The target is a thioredoxin domain-containing protein from Pseudomonas.

Target sequence (possibly one domain of the protein): MTLQSVDASTFEAVVLKSSVPVIVLFSDESKKSSKNMTSSLETAAEDQGSKIKVVNKALDKSGPIEKNPAYDVQSAPTTLFFKNGKLERTIVGFYNYSDVFKAWVDELAKA

Starting antibody Fv, with heavy and light chains each numbered sequentially: VH: EVQLVESGGNLVQPGGSLRLSCEVSGFTVSDYHMSWVRQAPGQGLEWLSIIYDDGNIVYAESVKDRFTISRPDSKNTLYLQMNSLRAEDTGTYFCARYKVSGYLGMDVWGQGTTVTVSS VL: DIQMTQSPSSLSASVGDRVTITCQASQDIKKDVNWYQQKPGKAPKLLIYGTSNLHTGVSSKFSGSGSGTHFTLTISSLQPEDIATYYCQQYYSPRLSFGGGTKVEIK

Predicted complex (target, then binder):
């Protein structure tokens, strides 16, 4: 149910060096849209099972991960898809786990 | 009956400011992602900013820190505040509504309002 | 930011011709391309979304294809009402971008 948390010190090991694709939610618990996106990603994790890993990172706008020019995470919720240590997709805002967002997750999960 | 009407375009000096309005009818502005897109005379389309239905905002690098998109809840209107205007900001400014989908296609557009930045 | 390069920048064709317009992305953008038509003096109009899906009310003479970095819009039989400038737009990045446009005219 609750997503695994990562921070700047664990990001490389948990996300970049993962043997399965990883979805990272940059979150802010005070925002309704971030809570809604958390729920969508919990559903995605349940649906995909061991094909993907879904993790949560509290947004730190000044943090080294967020400020990395390749990621440039400016707001919560922002969701990054990683596969083989490479950024595959950036999604800003809340999406229900259905239609186009589910199709994006299904694509990421393919072997 | 869905309609977007831009206004506020004017002649303005370099360094000046201008606020564009996009009055919305037939839907609630906060239920949709919304954007401003501009077109310089004789040139192509340039995307400027999106405000998502959940309030998240993204700007094009060219206008980041100078332009501010907003949609106050009480007015059913989209705004673009433009500061520190330059000659290259001259053009027609459109507001656009996104499809209800993740494809980020802009399916409803206004007629545009013209901004001229000239000394 | 992702650059979208359209070619040709302009073209002239006869009524009834099949017309193909291309769009090249500066990086792999999967299938995340939309296409627009803009007639002179008018606002743009959405034609195709997600590479190949026809927007409601758009003629089936328009079709789109592609993936990765190469995308095409095809007009199966060019008619006078198709005189316009056509734009691709990527949405792979949160910073959206348009191609430079392709102006289509009748000989």
């Amino acid at each position: 149910m609750t997503l695994q948390s990562v921070d700047a010190s664990t990001f490389e090991a948990v996300v970049l060096k993962s043997s399965v694709p990883v979805i990272v939610l940059f979150s802010d618990e005070s925002k309704k849209s971030s809570k809604n996106m958390t729920s969508s990603l919990e559903t995605a994790a349940e649906d995909q099972g061991s094909k993907i890993k879904v993790v949560n990172k509290a947004l730190d706008k000044s943090g080294p991960i967020e400020k990395n020019p390749a990621y440039d995470v400016q707001s919560a919720p922002t969701t990054l898809f990683f596969k083989n240590g490479k950024l595959e997709r950036t999604i800003v805002g809340f999406y229900n786990y259905s239609d186009v967002f589910k199709a994006w997750v299904d694509e990421l999960a393919k072997a | 009956e869905v309609q977007l009407v831009e206004s506020g375009g004017n002649l303005v000096q370099p360094g000046g400011s201008l606020r564009l309005s996009c009055e919305v009818s037939g839907f609630t502005v906060s239920d949709y992602h919304m954007s401003w897109v501009r077109q310089a005379p004789g040139q192509g389309l340039e995307w400027l900013s999106i405000i998502y239905d959940d309030g998240n905002i993204v700007y094009a690098e060219s206008v980041k820190d100078r332009f501010t998109i907003s949609r106050p809840d009480s007015k059913n209107t989209l705004y673009l505040q433009m500061n520190s205007l330059r000659a290259e900001d001259t053009g027609t400014y459109f507001c656009a509504r996104y499809k209800v989908s993740g494809y980020l296609g802009m399916d409803v557009w206004g007629q545009g309002t013209t901004v001229t930045v000239s000394s | 930011d992702i650059q979208m390069t359209q070619s040709p920048s302009s073209l002239s064709a006869s009524v009834g011709d099949r017309v193909t317009i291309t769009c090249q992305a500066s990086q792999d953008i999967k299938k995340d391309v939309n296409w627009y038509q803009q007639k002179p003096g008018k606002a743009p109009k959405l034609l195709i979304y997600g590479t190949s899906n026809l927007h409601t009310g758009v003629s089936s003479k328009f079709s789109g294809s592609g993936s990765g970095t190469h995308f095409t819009l095809t007009i199966s039989s060019l008619q006078p009402e198709d005189i316009a400038t056509y734009y691709c737009q990527q949405y792979y990045s949160p910073r959206l971008s348009f191609g430079g446009g392709t102006k289509v005219e009748i000989k």

Each effect below rests on how a structure prediction rates the interface, so structures and outcomes alike are computed, not measured.

## Variant 1: heavy 56, light 32 and 92

The mutations are heavy N56→K + light D32→N + light Y92→A. Heavy N56, in CDR-H2, hydrogen bonds to target K31 and S75 and rests against V92. Light D32, in CDR-L1, forms a salt bridge with target R89, while light Y92, in CDR-L3, lies against that arginine and hydrogen bonds to the backbone of E88.

The result is a large predicted loss, and the variant cannot be placed reliably on the target. Removing both a charge and a ring from around R89 may be costly, as may bringing a lysine near target K31, but the three effects cannot be separated. The starting sequence remains the working design.

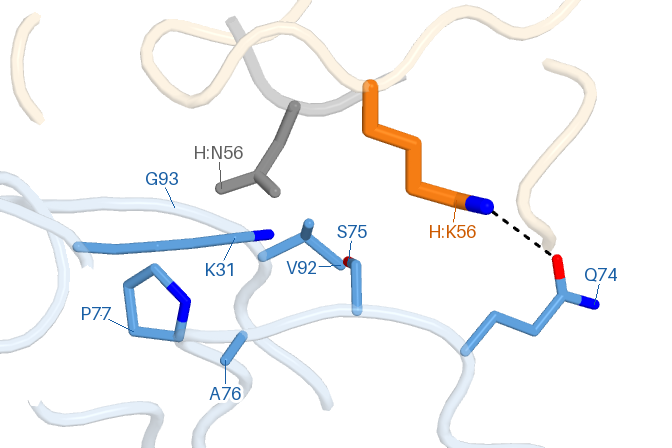
Heavy N56→K, with the old side chain in gray, the new one in orange, and target residues including K31, S75 and V92 in blue. In every panel, a dashed line is a polar contact in that particular model; the discussion ignores those that don't recur across predictions.

## Variant 2: heavy 103

Heavy Y103→F removes the hydroxyl from a CDR-H3 tyrosine that leans on V100, in a target helix.

This variant is a poorer predicted binder and is set aside. Its binding geometry is uncertain. Phenylalanine should suit a valine neighbor, and the tyrosine shows no hydrogen bond to the target, so the contacts do not explain the loss.

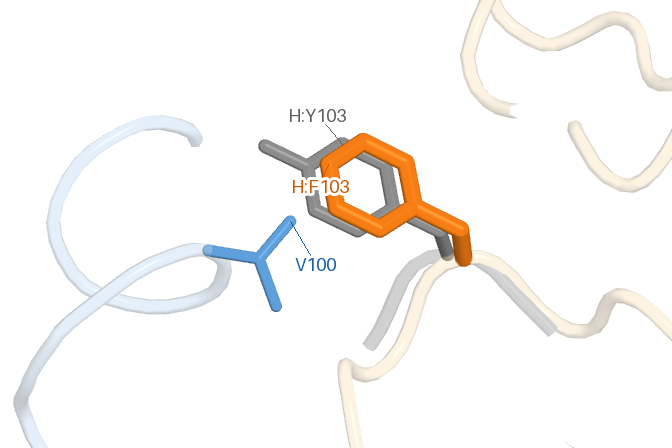
Heavy Y103→F beside target V100.

## Variant 3: light 95

Light R95→T replaces a CDR-L3 arginine that makes no consistent contact with the target.

The modelled interaction gets much weaker, and no dependable pose emerges. The arginine may act indirectly, through overall charge or by shaping the loop whose Y91, Y92 and P94 do touch the target. The working design keeps it.

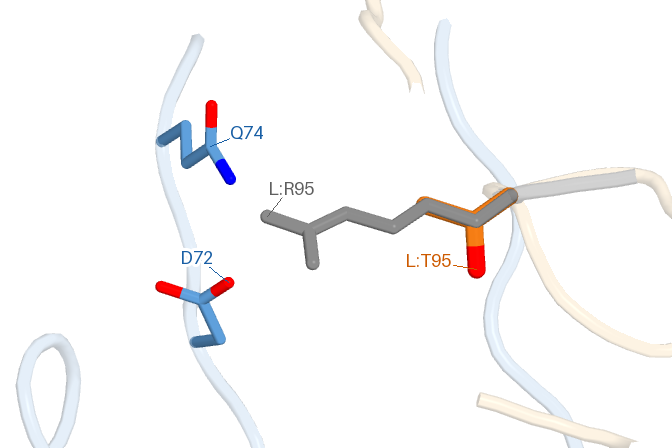
Light R95→T laid onto the earlier design's pose, with target D72 and Q74.

## Variant 4: heavy 56 and 103, light 32

This variant combines heavy N56→D + heavy Y103→P + light D32→E. The original residues supply, respectively, the contacts with target K31, S75 and V92, the contact with V100, and the salt bridge to R89.

It comes out far behind in the prediction, with no trustworthy placement, and is dropped. Aspartate cannot donate hydrogen bonds as asparagine does, proline constrains the CDR-H3 backbone, and glutamate holds its charge one carbon farther out. Any of these could contribute.

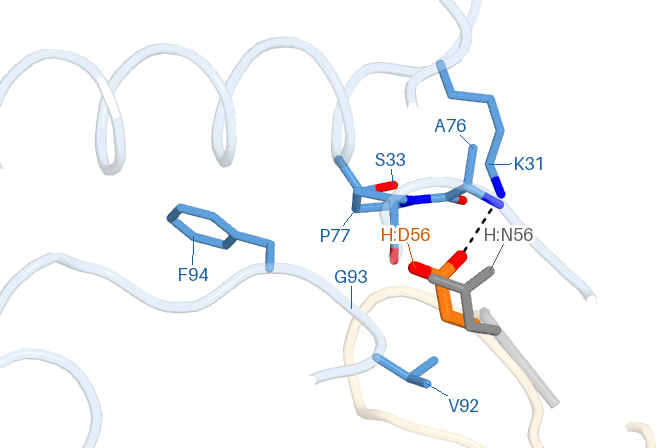
Heavy N56→D, with target residues including K31, S33 and V92.

## Variant 5: light 32

Light D32→M exchanges the acidic partner of target R89 for a flexible, nonpolar side chain.

A large predicted loss follows, and the pose becomes unreliable. Methionine cannot pair with the arginine's charge, which suggests that the salt bridge helps anchor the light chain to this target strand. The aspartate stays.

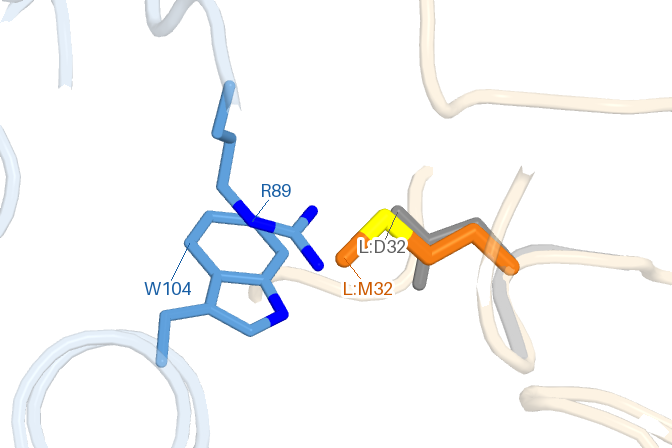
Light D32→M laid onto the earlier design's pose, with target R89 and W104.

## Variant 6: heavy 56

Heavy N56→F puts an aromatic ring in place of the amide that hydrogen bonds to target K31 and S75 and touches V92.

The variant is a much better predicted binder and becomes the working design. The pose shifts, with heavy F56 lying against target Q74, S75 and V92. Heavy D31 gains a salt bridge to target K32, and heavy H33 now touches G93 and hydrogen bonds to Y95. In exchange, heavy D54 leaves target S33, and light Y92 loses its bond to the E88 backbone. The ring offers more nonpolar surface to V92, but the benefit may come as much from the repositioned heavy chain.

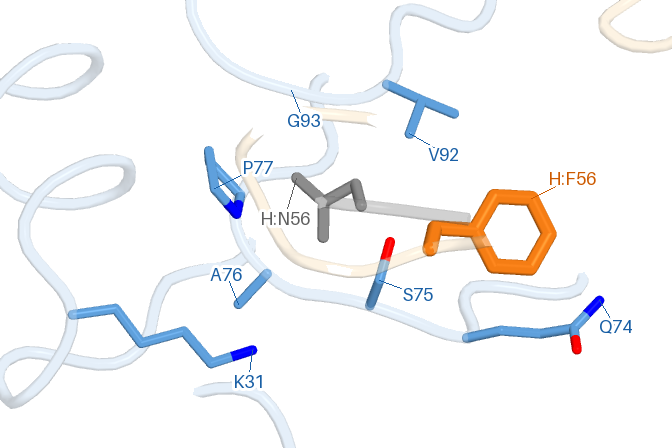
Heavy N56→F, with target residues including Q74, S75 and V92.

## Variant 7: heavy 99

Heavy K99→S shortens a CDR-H3 residue that has no lasting contact with the target and removes its charge.

This gives a predicted gain, and the mutation joins the working design. The serine also stays clear of the target. Elsewhere, heavy H33 adds a hydrogen bond to the backbone of target F94, while heavy S101 loses contact with target D99. The effect is probably indirect, with the smaller residue perhaps letting neighboring loops settle differently.

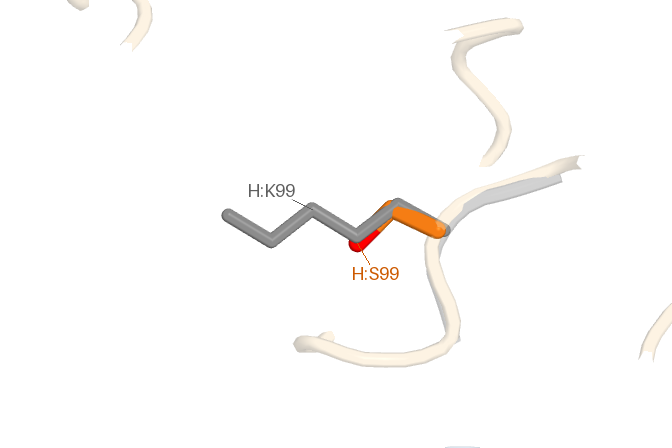
Heavy K99→S, with no target residue close enough to be drawn.

## Variant 8: heavy 33

Heavy H33→F alters a CDR-H1 histidine that now sits against target G93 and Y95 and hydrogen bonds to both Y95 and the F94 backbone.

The modelled interaction gets far weaker, so the working design is unchanged. Phenylalanine still touches G93 and Y95 but can make neither hydrogen bond. Heavy D54 also loses contact with G93, and heavy L104 with Y95. With the surrounding residues as they are, the histidine's polar ring seems important for holding this target loop.

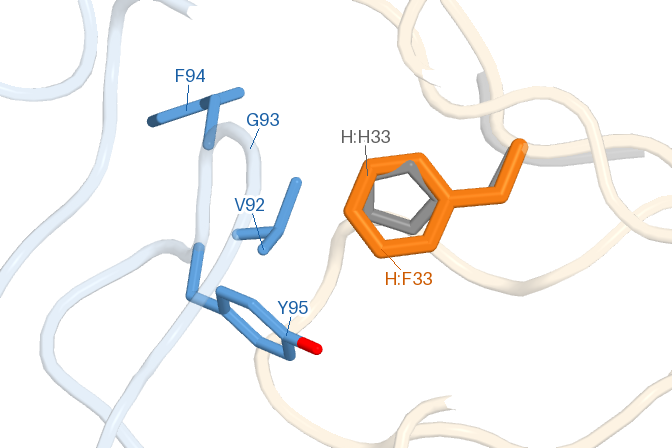
Heavy H33→F, with target V92, G93, F94 and Y95.

## Variant 9: heavy 33, 53 and 56

The mutations are heavy H33→F + heavy D53→S + heavy F56→N. H33 holds the target's G93–Y95 loop as just described. D53, in CDR-H2, touches target F94 and hydrogen bonds to its backbone, and F56 covers Q74, S75 and V92.

The combination comes out ahead in the prediction and becomes the working design, in a shifted pose. Heavy F33 rests on target Y95, heavy S53 makes no regular contact, and the restored N56 hydrogen bonds to S75 and touches V92. Heavy D54 takes over the bond to the F94 backbone and contacts F94 and S33, giving up S75 and A76. The salt bridge from heavy D31 to target K32 disappears.

Since H33→F alone is a large predicted loss, its effect evidently depends on the CDR-H2 residues, though neither accompanying mutation can be credited separately. One plausible reading is that D54 now satisfies the F94 backbone, making the histidine dispensable.

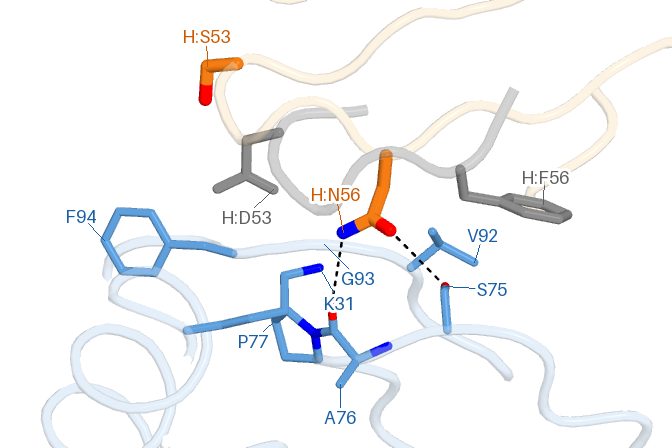
Heavy F56→N + heavy D53→S, with target residues including S75, V92 and F94.

## Variant 10: heavy 103

Heavy Y103→G removes a side chain that now spreads across target D99, V100 and A103.

The prediction is essentially unchanged, and the working design keeps tyrosine. Glycine only grazes V100, so the ring's contacts appear to add little in this pose. The loss with phenylalanine arose in the starting sequence and may not apply here.

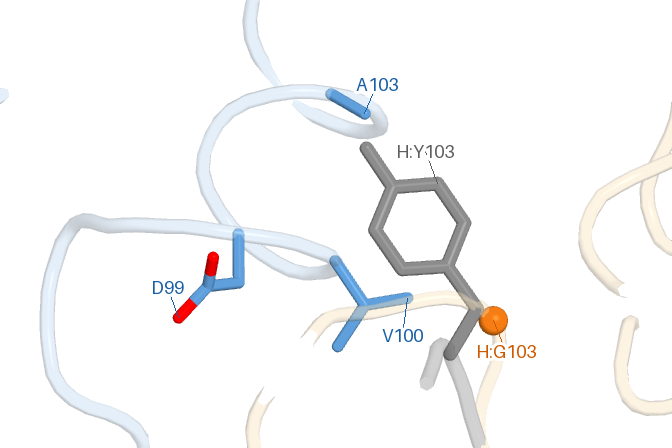
Heavy Y103→G, with target D99, V100 and A103.

## Variant 11: light 32

Light D32→L replaces an aspartate that now hydrogen bonds to target W104 as well as pairing with R89.

The variant is a far poorer predicted binder, lacks a convincing pose, and is discarded. Leucine branches much like aspartate but can form neither polar interaction, so a similar shape is apparently not enough.

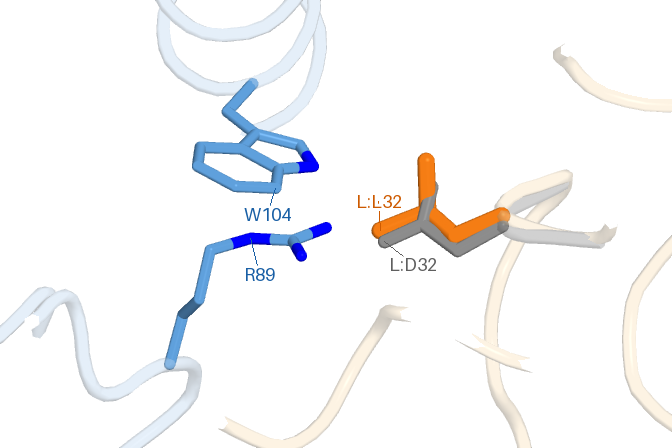
Light D32→L laid onto the earlier design's pose, with target R89 and W104.

## Variant 12: heavy 103

Heavy Y103→W enlarges the ring that lies over target D99, V100 and A103.

It comes out about level in the prediction and is not adopted. Tryptophan touches the same residues, and heavy L104 picks up a contact with target Y95. With glycine also neutral, side-chain size seems to matter little here in the current design.

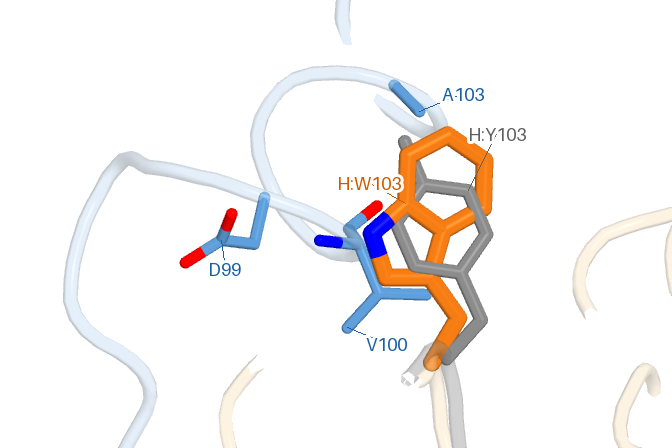
Heavy Y103→W, with target D99, V100 and A103.

## Variant 13: light 32

Light D32→Y puts a bulky phenol where the carboxylate meets target R89 and W104.

Predicted binding falls sharply, and the placement is unreliable. Tyrosine can hydrogen bond, but it is uncharged and reaches much farther. As with methionine and leucine, the missing negative charge is the likeliest cause, and the working design retains aspartate.

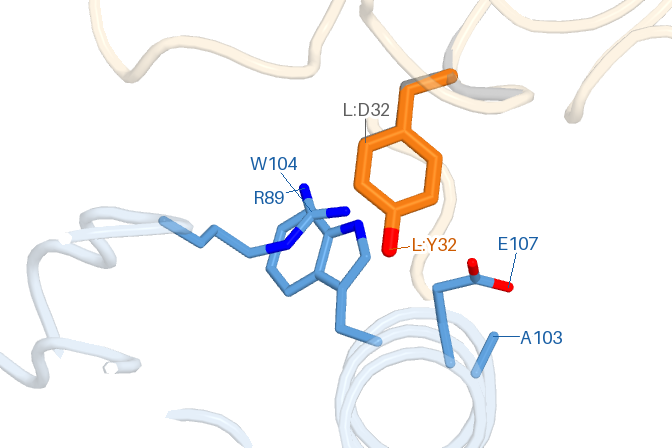
Light D32→Y laid onto the earlier design's pose, with target R89, A103, W104 and E107.

## Variant 14: heavy 33, light 91 and 92

Here the mutations are heavy F33→S + light Y91→W + light Y92→H. Heavy F33 touches target Y95, and light Y91 sits against V100 and W104. Light Y92 lies along R89 and again hydrogen bonds to the E88 backbone.

Together they bring a large predicted loss and are not kept. Heavy S33 no longer holds Y95, light W91 retains only W104, and light H92 keeps the backbone bond but loses R89. Heavy D54 also slips off target F94, and heavy Y103 off D99 and A103. Thinner packing across both chains probably explains the result, though no single mutation can be blamed.

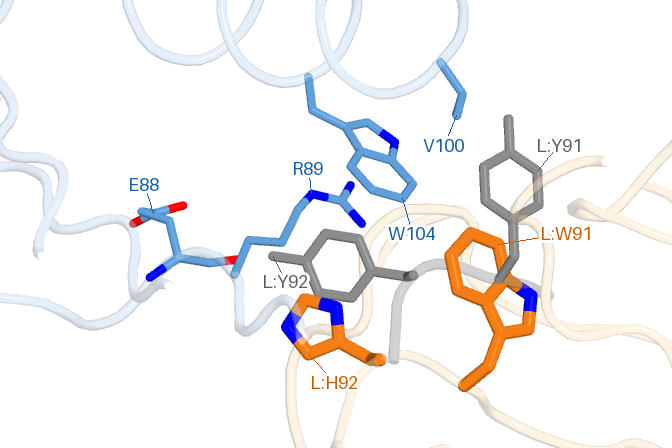
Light Y92→H + light Y91→W, with target E88, R89, V100 and W104.

## Variant 15: heavy 52

Heavy Y52→R replaces a CDR-H2 ring that rests against target V92 and Y95.

The modelled interaction gets weaker, and the tyrosine stays. Arginine hydrogen bonds to Y95 but gives up the packing on both residues. Heavy D54 also loses target G93, and heavy N56 its bond to S75. This largely nonpolar patch seems better served by a ring than by a charged side chain.

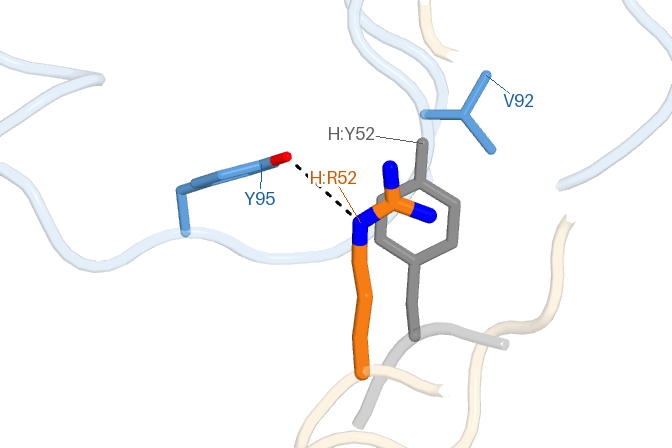
Heavy Y52→R, with target V92 and Y95.

## The best design

Variant 9 is the best overall, a far better predicted binder than the start, with a confidently modelled interface. Its net mutations are heavy H33→F + heavy D53→S + heavy K99→S, with heavy 56 back at asparagine.

Final sequence: VH: EVQLVESGGNLVQPGGSLRLSCEVSGFTVSDYFMSWVRQAPGQGLEWLSIIYSDGNIVYAESVKDRFTISRPDSKNTLYLQMNSLRAEDTGTYFCARYSVSGYLGMDVWGQGTTVTVSS VL: DIQMTQSPSSLSASVGDRVTITCQASQDIKKDVNWYQQKPGKAPKLLIYGTSNLHTGVSSKFSGSGSGTHFTLTISSLQPEDIATYYCQQYYSPRLSFGGGTKVEIK

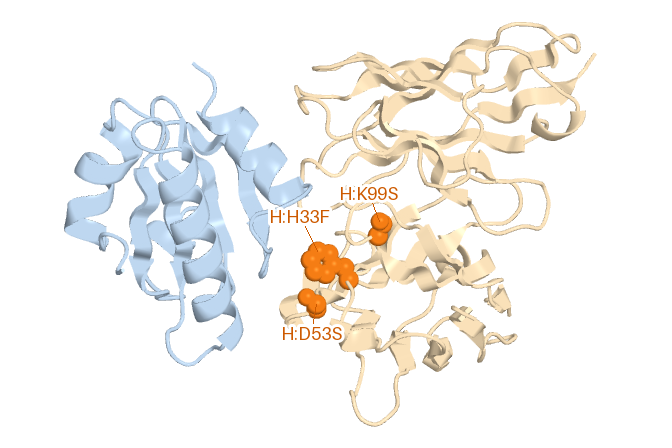
The final complex, with the target in pale blue, the binder in pale orange, and side chains that differ from the start as orange spheres.

## What the predictions favor

On the light chain, the predictions most clearly favor aspartate at 32, facing target R89 and W104. Around it, light Y91 covers target V100 and W104, and light Y92 holds R89 and the E88 backbone, though these tyrosines are only changed in combinations. Light K30 pairs with target E88 and light P94 meets T90 and V92, both untested by mutation.

On the heavy chain, they favor rings at 33 and 52 against target Y95, with heavy Y52, N56 and V58 gathered around V92. The target's F94 backbone appears to want a polar partner, which heavy D54 provides in the best design. Heavy 33, 53 and 56 are best chosen as a set, since H33 + D53 + F56 and F33 + S53 + N56 both fare well in different poses. Away from direct contact, serine is preferred to lysine at heavy 99. Heavy 103 tolerates glycine or tryptophan in the best design, without predicted gain.

The changes to avoid are nonpolar or aromatic residues at light 32, arginine at heavy 52, threonine in place of light R95, and phenylalanine at heavy 33 while D53 and F56 remain.